Variants of a minibinder against archaeal translation initiation factor 5A

Target, translation initiation factor 5A from Archaea: MSHKMAEAGSLKEGKYVILDGEPCRIVSIEKSKTGKHGHAKVRITAIGLFDESKRSVVYPADTSVEVPVIDKRNGQVISLTGNTVTVMDLETYQSFDMPVPEEDELKEKLAAGVQVEYWDIVGRKKITRVKNI

Starting binder: SNIEIQEVRIVIDEKRKEVTFRFRRRDKKTGEEREISTSVPYTDENLMAIILAFLMFVARQLQ

Backbone model:
């Protein structure tokens, strides 16, 4: 199973949630009550980890939501062509294509041969860190 | 290292502009064998870098 369940009210900034099938990083949580006797609600603002789209949703605080299981893995860059990086996993030996990261800091360091950390999130993969040799 | 290399193969398909890597190795301690076969598209400019990166990957497994 590639996700866990949690209450929306238990979520915090910097944690992750799946919204409309997209794993997202939470950038803000706002709690409120509707009226004098209303139920607590949370407004979750999050950015998709792969599509980078900003989303805002409002849930009752006791709503059950999906939280992605993030598998942090180590690999080596085999090829960098256009906007595609081919990474071979150092443990499983499988190779995968991933987009070149948007972050300039990471982009500048990528070259064939370098070691990276990548995240496997519900079967999708992104490079998150370039390691020193 | 307890890793014994059994095969390293690099095949360049010039028509398709693909290089295929095969790496087969055995853990001398446990007897476990592993094999990978992967194909990567290349350009004339980056073929050598791709091959070198694969050889670095193999060398890393021997440490």
């Amino acid at each position: 199973m590639s996700h866990k369940m949690a209450e929306a009210g238990s979520l915090k900034e910097g944690k992750y949630v799946i919204l409309d099938g997209e794993p997202c990083r939470i950038v803000s949580i706002e709690k409120s009550k509707t009226g004098k006797h209303g139920h607590a609600k949370v407004r979750i603002t999050a950015i998709g980890l792969f599509d980078e789209s900003k989303r805002s949703v409002v849930y009752p605080a006791d709503t059950s939501v999906e939280v992605p299981v993030i598998d942090k893995r180590n690999g080596q860059v085999i090829s960098l062509t256009g906007n595609t990086v081919t990474v071979m996993d150092l443990e499983t030996y499988q190779s995968f294509d991933m987009p070149v990261p948007e972050e300039d800091e990471l982009k500048e360091k990528l070259a064939a041969g370098v070691q990276v950390e990548y995240w496997d999130i519900v079967g999708r993969k992104k490079i998150t860190r370039v390691k020193n040799i | 290292s307890n890793i014994e290399i059994q095969e390293v193969r690099i095949v360049i398909d010039e028509k398709r502009k693909e290089v295929t890597f095969r790496f087969r190795r055995r853990d001398k301690k446990t007897g476990e064998e592993r094999e990978i076969s992967t194909s990567v598209p290349y350009t004339d400019e980056n073929l050598m870098a791709i091959i070198l990166a694969f050889l670095m990957f193999v060398a890393r497994q021997l440490q």

All structures and outcomes here were predicted by computer, and none was measured in a laboratory.

1. F57Y added a hydroxyl to a ring on the binder's helix that lay against target Q76, M88, D89, L90 and Y93. The mutation was expected to hurt binding greatly, so the starting sequence remained the working design. No reliable complex emerged, perhaps because this snug, largely nonpolar site could not accommodate a polar tip.

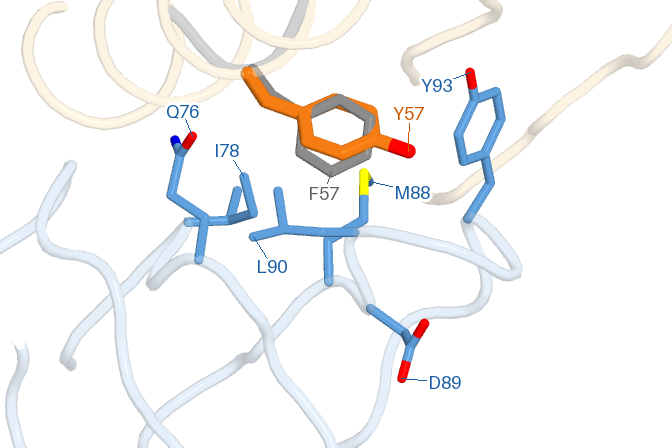
F57Y laid onto the earlier pose, with the old side chain gray, the new one orange, and target Q76, I78, M88, D89, L90 and Y93 blue. In every panel, a dashed line is a polar contact in that particular model; the discussion ignores those that don't recur across predictions.

2. I36F+P41I changed a loop isoleucine resting on target M88 and Y93, and a fourth-strand proline that grazed target S79. The pair was expected to hurt and was dropped. The binder's placement became uncertain, and either the bulkier ring or the loss of proline's stiffness could have been responsible.

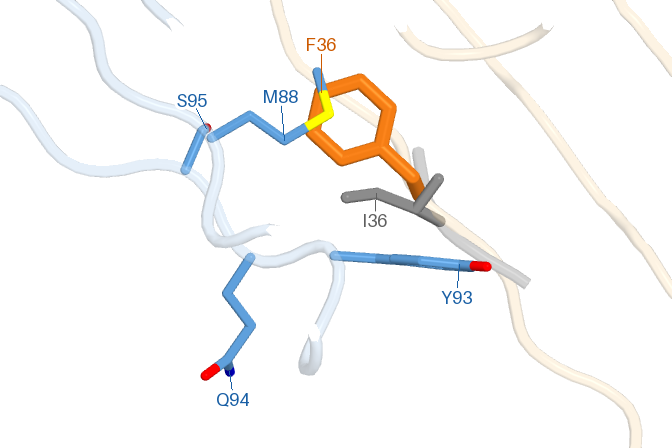
I36F beside target M88, Y93, Q94 and S95.

3. F23T+F57W shrank a second-strand residue touching target Y93 and enlarged the helix ring seated among target M88, L90 and Y93. Expected to hurt severely, this mutant was also discarded. It had no dependable pose. Lost aromatic packing at 23 and crowding at 57 were both plausible, but could not be separated.

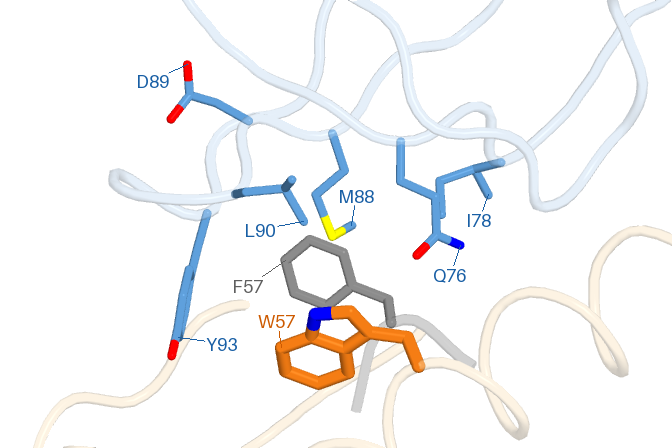
F57W laid onto the earlier pose, among target Q76, M88, L90 and Y93.

4. I36P put proline in place of the loop isoleucine that contacted target M88 and Y93. It was expected to help greatly and entered the working design. Proline kept only the contact with Y93, but binder R34 now leaned on that tyrosine too, binder V40 reached target I78, and binder T38 hydrogen-bonded to the backbone of target S95. Binder F57 and Q61 lost hydrogen bonds. Because proline restricts the backbone, it may have held the adjoining strands in a better position.

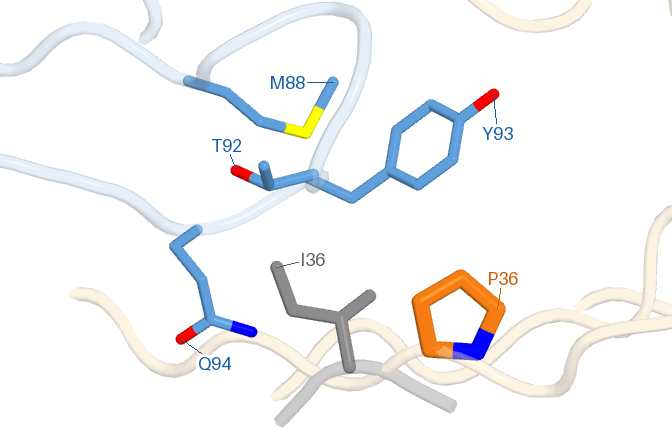
I36P beside target M88, T92, Y93 and Q94.

5. T38L removed a fourth-strand threonine that hydrogen-bonded to the side chain and backbone of target S95. It was expected to make little difference and was not kept. Leucine settled against target M88 instead, while binder V40 left target T86. New nonpolar packing apparently just offset the losses.

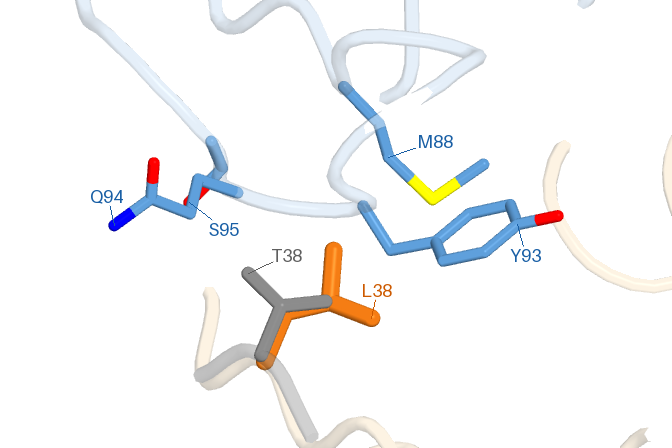
T38L with target M88, Y93, Q94 and S95.

6. A53R replaced a helix alanine that nestled against target I78 and A112, its backbone hydrogen-bonded to target Q76. Arginine was expected to hurt badly, so alanine stayed. The mutant could not be placed with confidence. A long, charged side chain probably had no room where a methyl group had fitted.

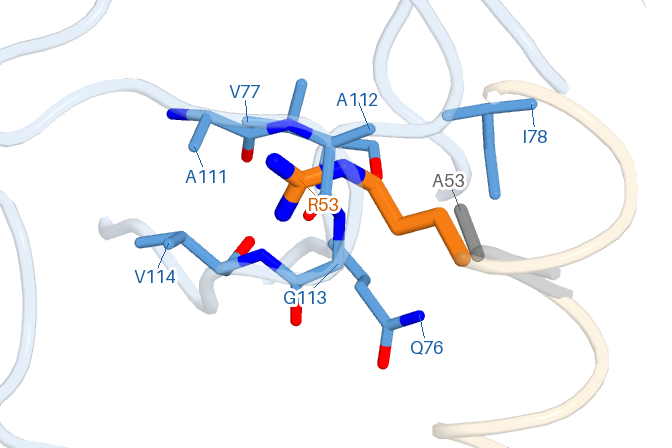
A53R laid onto the earlier pose, near target Q76, I78, A112 and G113.

7. F57L exchanged the helix ring lying on target M88, L90 and Y93 for a smaller, branched side chain. This was expected to hurt greatly and was rejected. Leucine still reached those residues, as well as target Q76, but binder R34 and T38 lost their hydrogen bonds to the target backbone. Nonpolar character alone seemed insufficient, suggesting that phenylalanine's size and flat shape mattered.

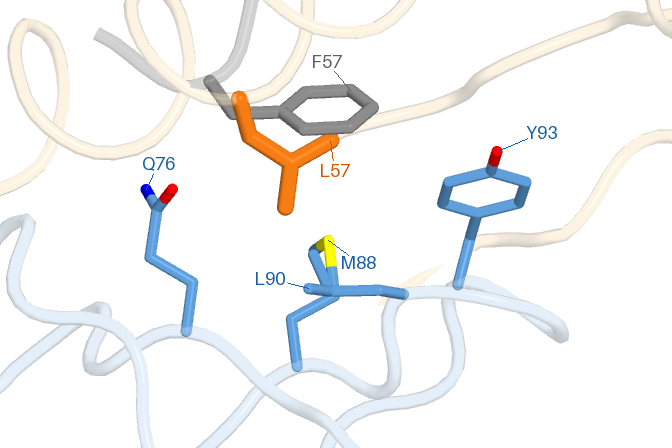
F57L among target Q76, M88, L90 and Y93.

8. A53H+M56L altered the helix at the alanine beside target I78 and A112 and at the methionine covering target G113. Together they were expected to hurt severely, and neither was retained. No trustworthy pose was obtained. Crowding at 53 would agree with A53R, although M56L may have contributed.

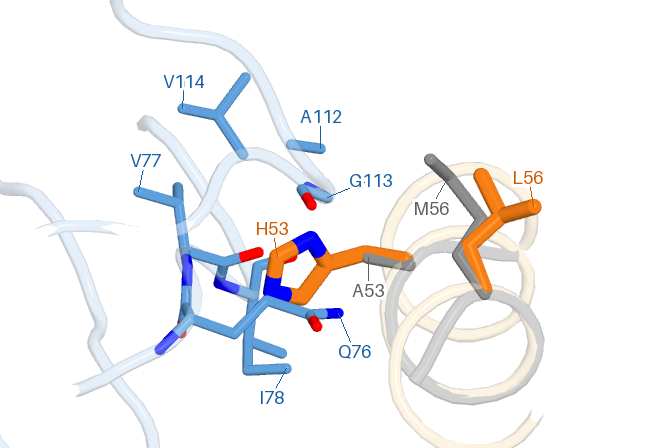
A53H+M56L laid onto the earlier pose, near target Q76, I78, A112 and G113.

9. F23M swapped the second-strand ring touching target Y93 for a flexible chain. The working design stayed as it was, since the swap was expected to hurt. Methionine reached target M88 and Y93, and binder I3 and I5 also met Y93, but binder R34 and T38 gave up hydrogen bonds to the target backbone. The added packing may not have repaid that disturbance.

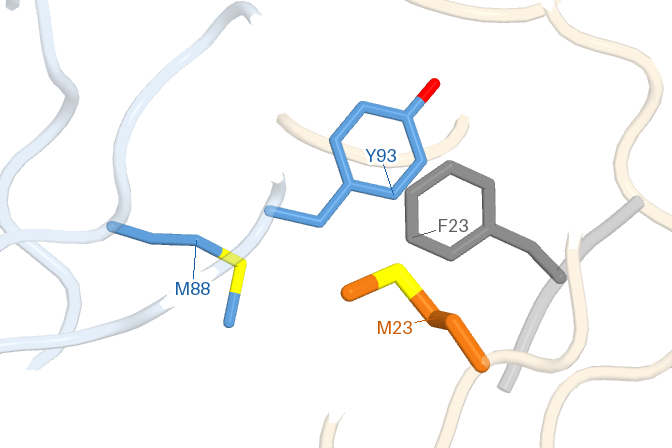
F23M beside target M88 and Y93.

10. P36S+F57H replaced the loop proline on target Y93 and the helix phenylalanine on target M88, L90 and Y93. The combination was expected to hurt greatly and was set aside. Its binding geometry was unresolved. A polar ring at 57 could have accounted for this, given that position's sensitivity, but so could a looser loop.

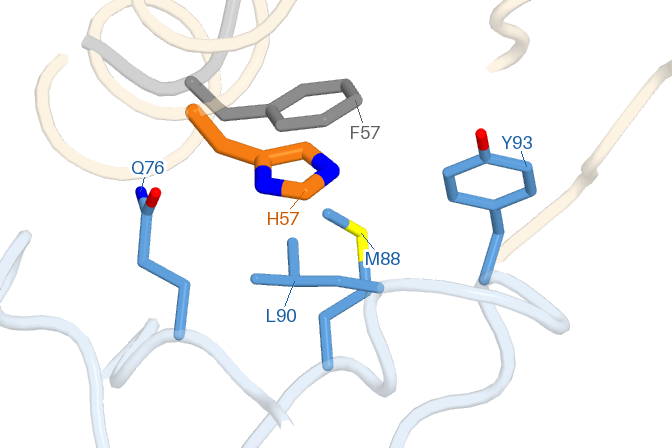
F57H laid onto the earlier pose, among target Q76, M88, L90 and Y93.

11. E18R+F21M changed two second-strand residues, neither in steady contact with the target. The pair was expected to help, and both joined I36P in the working design. R18 still had no lasting contact, and M21 only brushed target I78. Elsewhere, binder R25 gained a hydrogen bond to target Y93 and the backbone of binder F57 regained its bond to target Q76, while other contacts disappeared. The benefit was probably indirect and could not be assigned to either mutation.

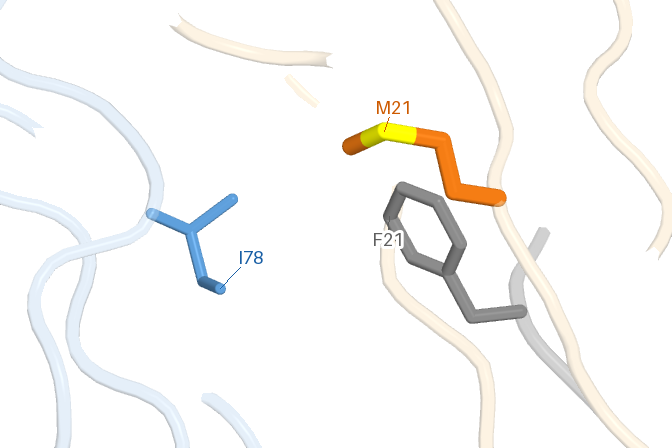
F21M near target I78.

12. P36L put leucine in place of the loop proline resting on target Y93. Leucine was expected to hurt, so proline remained. The new residue touched both M88 and Y93 on the target, as isoleucine had, but binder F57 lost its backbone hydrogen bond to target Q76. This supported the idea that loop shape mattered more here than side-chain reach.

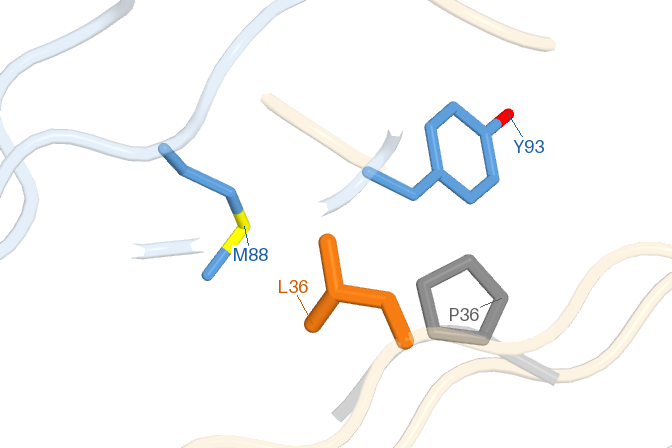
P36L beside target M88 and Y93.

13. T38V substituted a methyl for the hydroxyl of the strand threonine bonded to target S95. Expected to help, it was carried into the working design. Valine lay against target M88 and S95, and binder N46 gained a hydrogen bond to the backbone of target L80. Unlike leucine, which was neutral in an earlier background, valine kept threonine's compact, strand-favoring shape, which may have let the added nonpolar contact pay off.

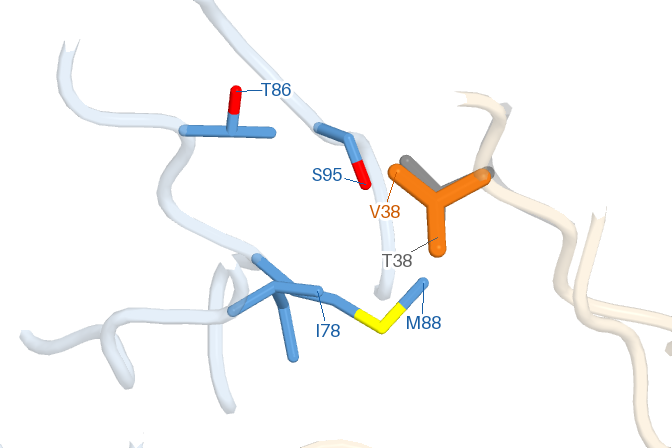
T38V with target I78, T86, M88 and S95.

14. S37M+M56Y enlarged a fourth-strand serine that skimmed target M88 and S95, along with the helix methionine on target G113. This mutant was expected to hurt and went no further. The binder shifted: its Y56 met target L90, its M37 scarcely reached target S95, and its R25 let go of target Y93. The stiff new ring may have driven the shift, although neither mutation was tested alone.

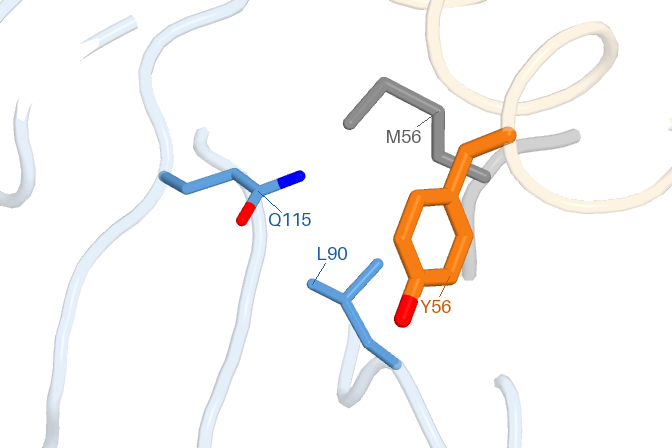
M56Y near target L90 and Q115, with the old binder laid onto the new pose.

15. M21V shortened the second-strand methionine that lightly touched target I78. The change was expected to hurt greatly, and methionine was retained. Valine made no steady target contact, while binder V38 lost target S95 and binder V40 traded target S79 and T86 for I78. So light an original contact hardly explained so large an effect; residue 21 may instead have supported the binder's own packing.

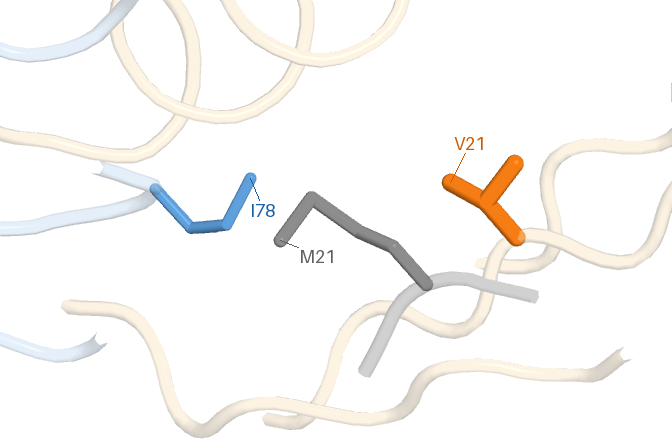
M21V near target I78.

16. Q61W replaced a glutamine near the helix end that both touched and hydrogen-bonded to target Y93. It was expected neither to help nor to hurt appreciably, leaving the working design unchanged. Tryptophan lay on Y93 without the hydrogen bond, and binder R60 lost its bond to target Q76 while meeting target L90. The larger ring's packing may have balanced the losses.

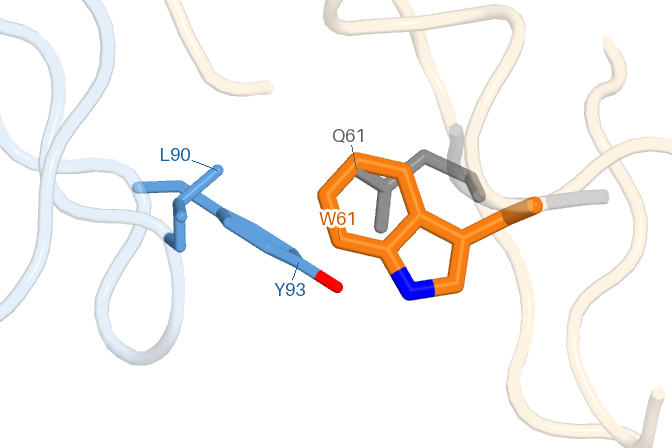
Q61W beside target L90 and Y93.

The best design overall carried E18R+F21M+I36P+T38V, which together were expected to help binding greatly relative to the start.

Final binder: SNIEIQEVRIVIDEKRKRVTMRFRRRDKKTGEEREPSVSVPYTDENLMAIILAFLMFVARQLQ

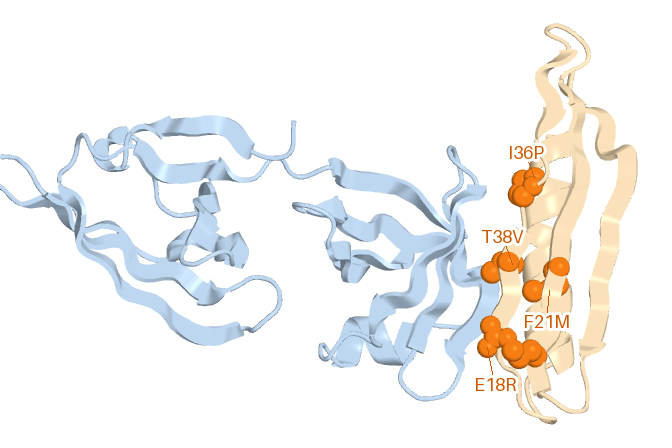
The whole final complex, with the target pale blue, the binder pale orange, and the side chains that differ from the start as orange spheres.

For this target, the predictions favored a binder that covered the nonpolar surface of target I78, M88, L90 and Y93 with a helix and neighboring strands. On the binder's helix, they favored phenylalanine at 57 and a small alanine at 53. On the strand side, they preferred a rigid proline in the loop at 36, a compact nonpolar valine at 38, and methionine at 21, which arrived together with arginine at 18. Hydrogen bonds ringed this center in the final model: binder R25 and Q61 to target Y93, binder R34 to the backbone of target T92, binder N46 to target L80 and T81, and binder R60 to target Q76. Binder position 61 tolerated tryptophan without gain.

The predictions disfavored every replacement tried at 57, bulky residues at 53, leucine for proline at 36, methionine at 23 and valine at 21. Changes at 56 also fared poorly, though they were tried only in pairs. Extra contacts alone did not ensure better predicted binding, which seemed to depend more on side chains that kept the helix and strands seated together on the target.